# Shaping a minibinder against a CENP-V/GFA domain

The target is a CENP-V/GFA domain-containing protein from Pseudomonadota, or possibly one domain of it: MEIKTFAKGSCNCGGVTFLVTVPIDSVFICHCSICRKSTGSGGIAVTVVPTNSLVIETGQDLIQAWEKPNHDWLTNFCKKCGSPVPGKNDEENSYIPVSLLDSGYENLEVKHHLFVDSKASWEEIGKTGTQHKGAFGV

The 70-residue starting binder is: NRLRRVFRRLVRAMRQRRSNAAIRRLARRAFPRISEEDARLLVMNLRFYLRTDESAQAEKDILAFLRRIQ

Modelled complex:
């Protein structure tokens, strides 16, 4: 059976490359302090896909994880260029930093802003999408 | 009260590395009418509770969520 590719992406140095085999359309932007510190930015914009739909084509050996002590958190990054790279979201799904997408991003829409009550003071949050004080439905 | 006991039981199960499916089953026992969507949202909120430095606010948010679905 032919595998359909709906998106492709890479880290800043190009060493880590990946593709996605399911349609993507939703962006979640998390504004919590951990996401801000992990990116050096106002947060992180991700899409979430089934783990089996995310294929790391090259650079698996460049992906390094930092585990935050006493938290259920891993920062996955390219050890060569520092870009945040895809990683596990839970036992079923993986997250993809959408800033890494080279193709397949044209239909992405921001659907949710998470942890808006924790946003950086310098950040203005766009009006598109539902704003949540914490995680979904809160 | 009951909601705090349910919350603590779910957090304990998650800290013990129980699967998302197991946590959803515990939630359905406590709230038999919980929708599949709300069960998924509860698990997401519990995982954010374990990840965040803002745990007091996250607990407050989860308790408000539980009040809404009971």
């Amino acid at each position: 059976m032919e595998i359909k590719t709906f998106a492709k992406g890479s880290c800043n140095c190009g060493g880590v490359t990946f593709l996605v085999t399911v349609p993507i359309d939703s962006v979640f932007i998390c504004h919590c302090s951990i996401c801000r510190k992990s990116t050096g930015s106002g947060g992180i914009a991700v899409t979430v896909v089934p783990t089996n739909s995310l294929v790391i084509e090259t650079g698996q050996d460049l992906i390094q994880a930092w585990e935050k002590p006493n938290h259920d958190w891993l920062t996955n990054f390219c050890k060569k260029c520092g870009s945040p790279v895809p990683g596990k979201n839970d036992e079923e799904n993986s997250y993809i930093p959408v800033s890494l997408l080279d193709s397949g991003y044209e239909n992405l829409e921001v659907k949710h802003h998470l942890f808006v009550d924790s946003k950086a003071s310098w950040e203005e949050i766009g009006k598109t999408g539902t704003q949540h004080k914490g995680a979904f439905g809160v | 009260n009951r909601l705090r006991r349910v919350f603590r039981r779910l957090v304990r199960a998650m800290r013990q590395r129980r699967s998302n499916a197991a946590i959803r089953r515990l939630a359905r026992r406590a709230f038999p009418r919980i929708s599949e969507e709300d069960a998924r949202l509860l698990v997401m909120n519990l995982r954010f509770y374990l990840r965040t430095d803002e745990s007091a606010q996250a607990e407050k948010d989860i308790l408000a969520f539980l009040r809404r679905i009971q």

The site lies mostly on target loops. It combines hydrophobic side chains (L114, F115, A135, F136, V138), acidic ones (D72, D90, E91) and small polar ones (S33, S118). All structures and binding outcomes here are computed, not measured. Each trial mutates the baseline, the best binder so far, and is compared with it.

## The binder's helices and connecting loops

What does F48M+E54Q+D61V do to the starting binder, which has no reliably modelled pose? Predicted binding is weaker. Helix 3 loses an aromatic ring and two negative charges disappear elsewhere, but there are no dependable contacts to explain the result.

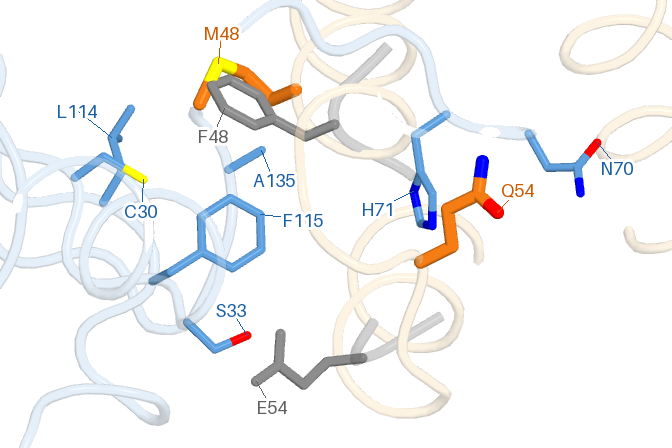
F48M+E54Q near target S33, H71 and F115, with old side chains in gray, new ones in orange and target residues in blue. Dashes in these pictures mark polar contacts in a single prediction; only those that persist from model to model count as bonds in the text.

Does S19A, which removes a loop hydroxyl with no known partner, matter? Predicted binding is essentially unchanged, and the binder's placement remains uncertain.

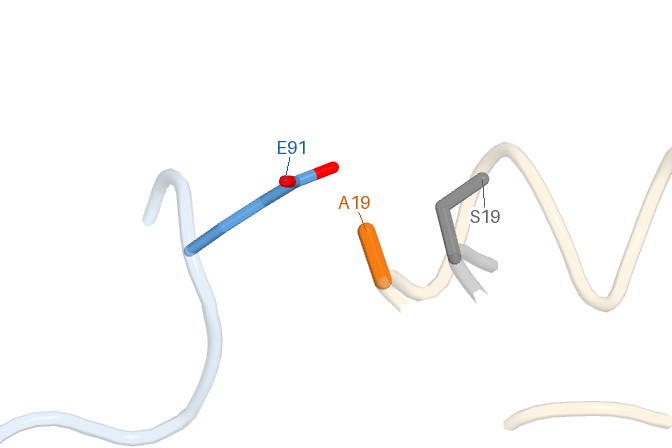
S19A beside target E91.

How does R68K, an exchange of positive side chains in helix 4, affect this unplaced binder? It is predicted to be tolerated, but no clear pose emerges, and the starting design remains the baseline.

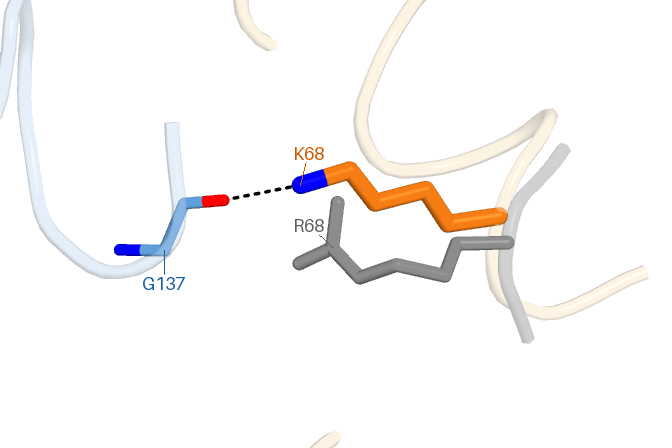
R68K beside target G137.

What follows from F48L, which replaces a helix 3 ring that has no assignable contacts? Predicted binding is far stronger, and this becomes the baseline. The binder now takes a defined pose, with L48 against target L114, F115, A135 and F136. Leucine probably fits this hydrophobic patch in a way that the larger, flat phenylalanine cannot.

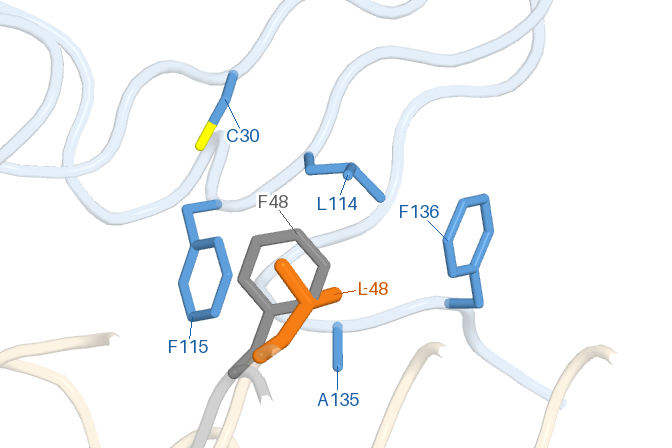
F48L among target L114, F115, A135 and F136.

## Along the target's C-terminal loop

What happens with L48V+D61Y, which shortens that leucine and replaces an aspartate hydrogen-bonded to the backbone of target A135? The pair is computed to be highly unfavorable, and the defined pose is lost. Valine may not reach into the patch, or tyrosine may crowd the target loop; the trial cannot separate the two.

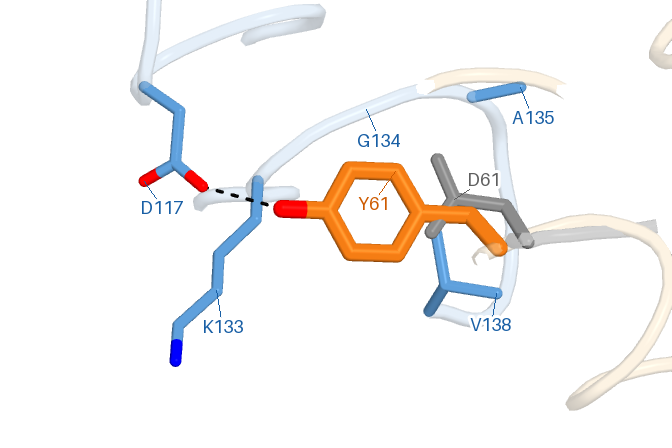
D61Y near target K133, G134 and A135.

How does Q57A+A64Y fare, given that binder Q57 only grazes target D117, K133 and G134, and binder A64 brushes target V138? Predicted binding is reduced. A57 has no lasting contact, Y64 just reaches target G137, and binder T52 now meets target C32. Helix 4 may sit less comfortably, though such faint contacts explain little.

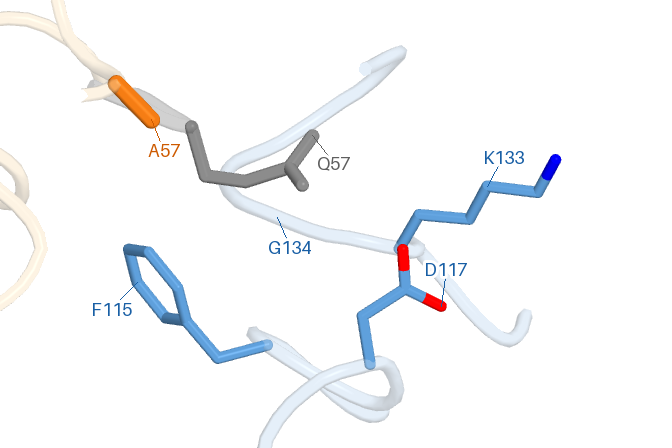
Q57A near target D117, K133 and G134.

What is the effect of M44T+E54H+R68V? Binder M44 rests on target F136 and binder R68 on target V138, while binder E54 lies against target C32, F115 and S118 and hydrogen-bonds to target S33 and S118. With the mutations, predicted binding is much weaker. T44 keeps its partner, but H54 and V68 lose theirs, a likely cause. Binder R47 also leaves target D90, and binder D61 loses its hydrogen bond. New contacts from binder R17, T52 and D53 do not compensate.

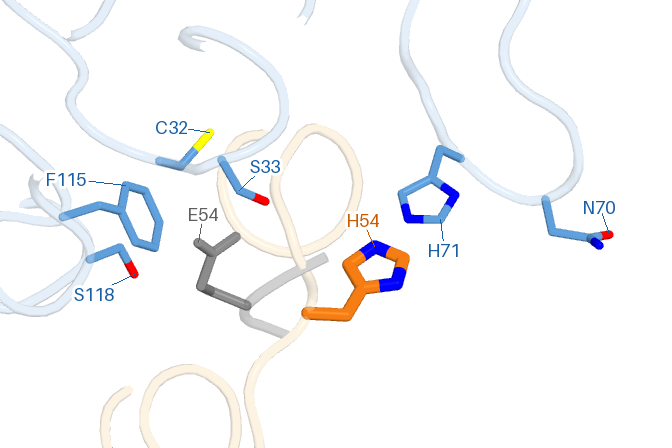
E54H near target C32, S33, F115 and S118.

Does L41I make a difference where helix 3 leans on target F136? Predicted binding stays about level, and the mutation is not kept. I41 only skims the ring, a loss perhaps offset by a new hydrogen bond from binder R68 to the backbone of target G137.

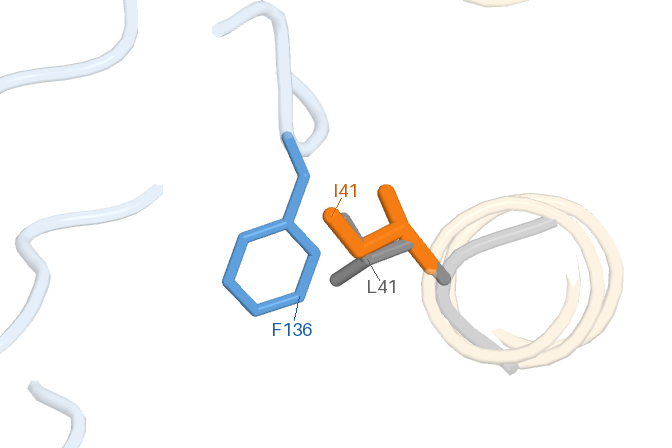
L41I beside target F136.

What about L41Y, at the same contact with target F136? It is predicted to be severely damaging, leaving no reliable pose. Since isoleucine is accommodated, the likely difficulty is tyrosine's broad, rigid ring.

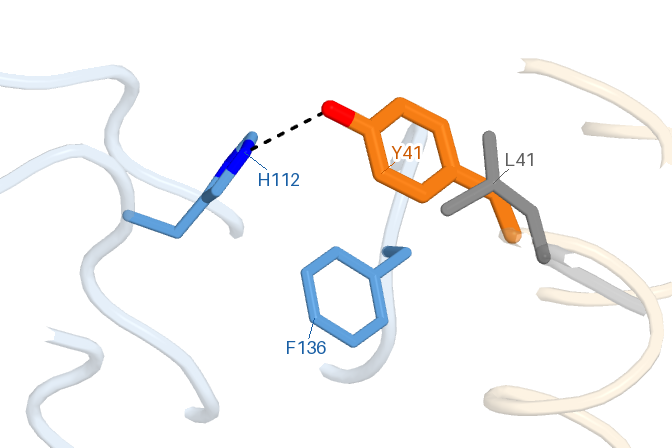
L41Y near target H112 and F136.

## The end of binder helix 3 and the loops

How does the binder respond to S19D+R51N+E54D? Its S19 lightly touches target E91, and its E54 bonds to the two target serines. Its R51 forms a salt bridge with target D72, lies against target W73 and hydrogen-bonds to target D72 and N89. Predicted binding is greatly reduced, and the binder can no longer be placed with confidence. The shorter N51 and D54 may fall short of their partners, and D19 may repel target E91, but no cause is isolated.

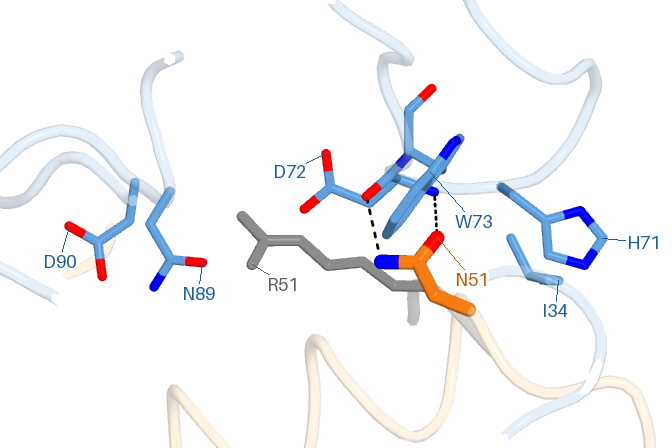
R51N near target D72, W73 and N89.

What does E54P alone do at the contact with target S33 and S118? It is computed to be very unfavorable. P54 merely grazes target H71, and binder D61 loses its bond to target A135, although binder S19 and T52 gain packing. Together with the histidine and aspartate trials, this suggests that glutamate's reach and hydrogen bonding matter. Proline may also distort the loop.

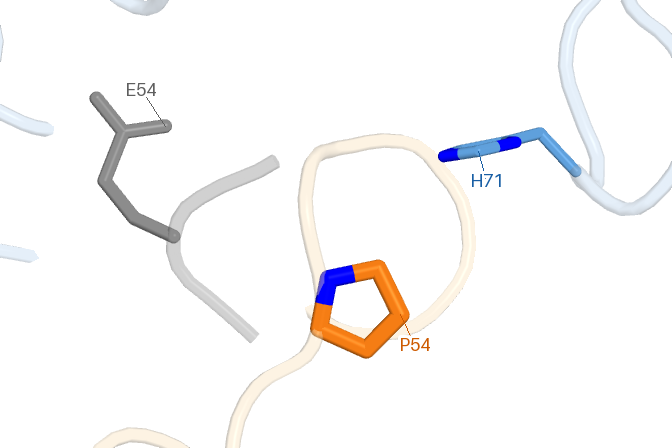
E54P near target H71, with the old binder overlaid on the new pose.

## The faces of binder helices 3 and 4

What comes of L41R+F65L, where L41 sits on target F136 and F65 only skims target F136, G137 and V138? Predicted binding is improved, and both mutations join the baseline. R41 keeps the ring contact and adds a hydrogen bond to the backbone of target G137. L65 settles against target V138, and binder D61 against target A135. Arginine's flexible stem plausibly fits where tyrosine does not, while its tip reaches a backbone carbonyl, but either mutation could supply the gain.

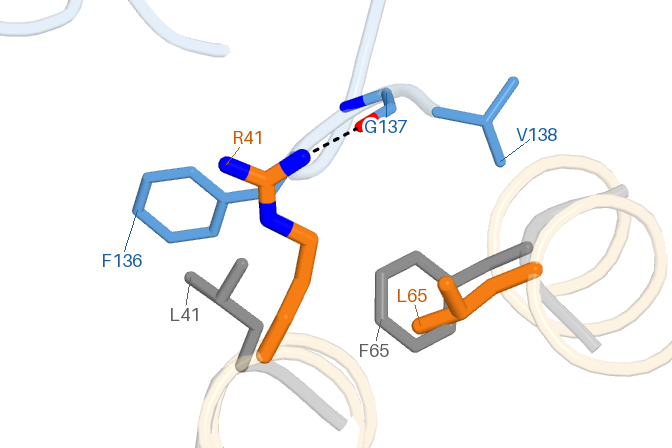
L41R+F65L beside target F136, G137 and V138.

How does R17G+L26R+Q57L turn out, when R17 and L26 have no steady partner on the target and Q57 now rests on target K133? The set is predicted to be advantageous and is carried forward. L57 lies against target F115 and D117, and binder E54 gains packing with target S33. Added hydrophobic contact is a plausible reason, although G17 and R26, still without target partners, could act through the binder's fold.

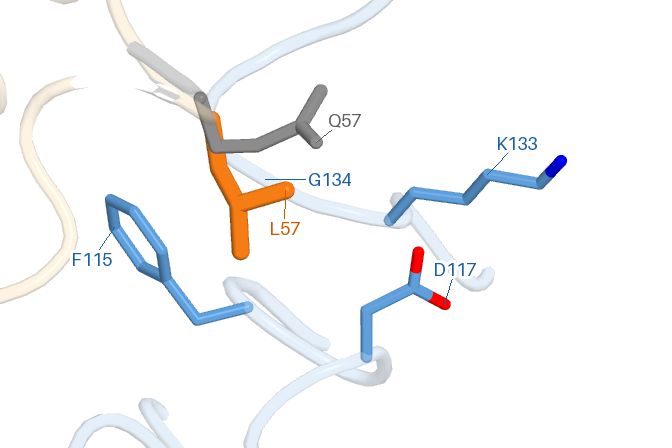
Q57L near target F115, D117 and K133.

What do the aromatics of M44W+R51Y do in place of a methionine on target F136 and an arginine engaging target D72, W73 and N89? Predicted binding is weaker. W44 adds contacts with target V48 and N89, and Y51 keeps the arginine's neighbors, but the salt bridge and hydrogen bond to target D72 vanish. That loss may outweigh the extra packing, or tryptophan may itself fit poorly.

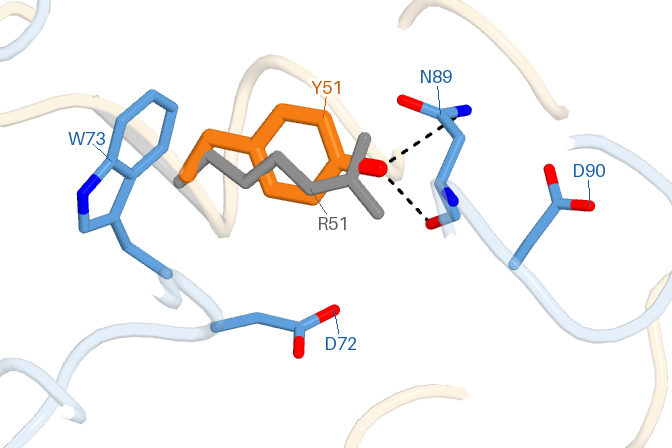
R51Y near target D72, W73 and N89.

## Polar contacts around the site

Does S19Q, lengthening a residue that just reaches target E91, alter the result? Predicted binding is about the same, so the baseline stands. Q19 meets target E91 more fully, and binder N20 gains contacts with target D90 and E92. These may add little because water competes for such polar groups.

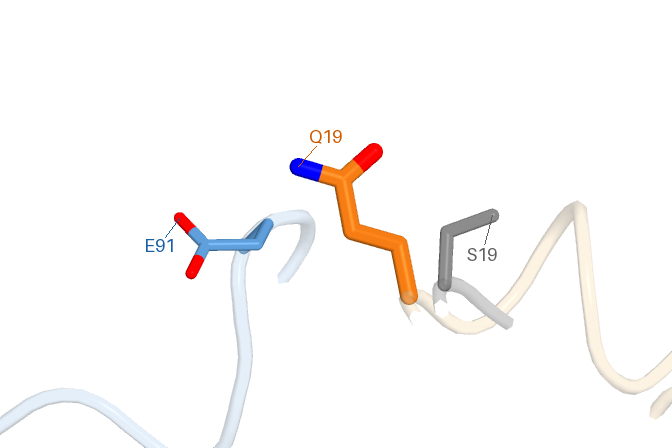
S19Q beside target E91.

Where does V6T+S19T+D61S lead? Binder V6 has no stable target contact, S19 brushes target E91, and binder D61 touches target A135 and F136 while bonding to the A135 backbone. The combination is predicted to be tolerated, but is not adopted. T6 remains unengaged, T19 rests on target E91, and S61 keeps the bond and packing with target A135, probably because its hydroxyl can stand in for aspartate.

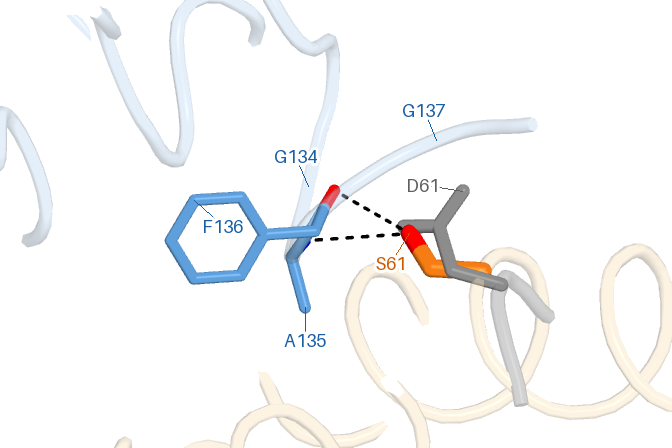
D61S near target A135 and F136.

What results from R51S+D53N+A58M? Binder R51 holds target D72, W73 and N89; binder D53 touches target I34 and hydrogen-bonds to target H71; and binder A58 sits against target F115. Predicted binding is far weaker, with no dependable pose. Loss of the arginine is a reasonable suspect, though it is never mutated alone. Neutralizing position 53 or crowding position 58 could also contribute.

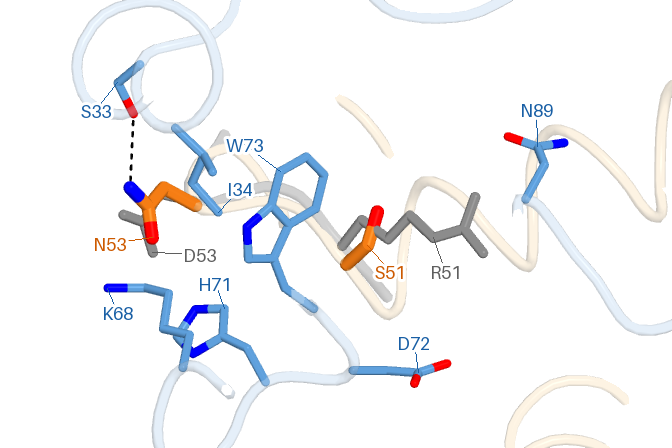
R51S+D53N near target I34, H71, D72, W73 and N89.

What does D61S do by itself at the contact with target A135 and F136? Predicted binding is practically unchanged, and the baseline keeps D61. Serine gives up target F136, and binder N20 loses a hydrogen bond to target D90. The contacts with target A135 survive, suggesting that they matter more here than a negative charge.

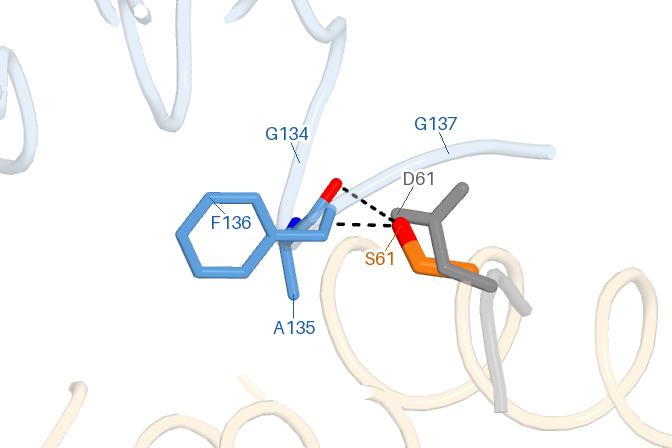
D61S alongside target G134, A135, F136 and G137.

## The whole interface

The best design carries R17G+L26R+L41R+F48L+Q57L+F65L, with a confidently modelled interface and far stronger predicted binding than the start: NRLRRVFRRLVRAMRQGRSNAAIRRRARRAFPRISEEDARRLVMNLRLYLRTDESALAEKDILALLRRIQ

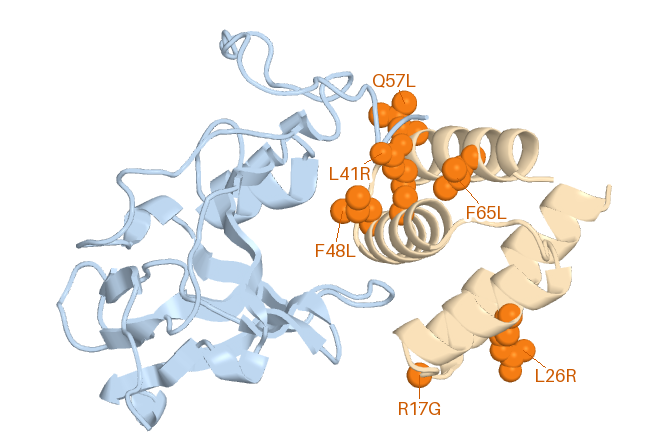
The final complex, with the target in pale blue, the binder in pale orange and side chains that differ from the start as orange spheres.

The predictions favor leucine at binder position 48, set among target L114, F115, A135 and F136; this is the only gain traced to a single mutation. Around it, they favor leucines at binder positions 57 and 65, against target F115 and V138, and a flexible arginine at 41 that reaches the target backbone, though each arrives with other mutations.

They also favor keeping long, charged side chains at two polar anchors: binder E54 for target S33 and S118 and, on less direct evidence, binder R51 for target D72 and N89. Binder position 61 accepts aspartate or serine as a compact hydrogen-bonding partner, and position 19 accepts several neutral residues.

The predictions argue against tyrosine at binder position 41 and proline at 54, and against combinations that replace R51 or E54, or that shorten L48 while enlarging D61. Additional contacts alone do not ensure stronger predicted binding.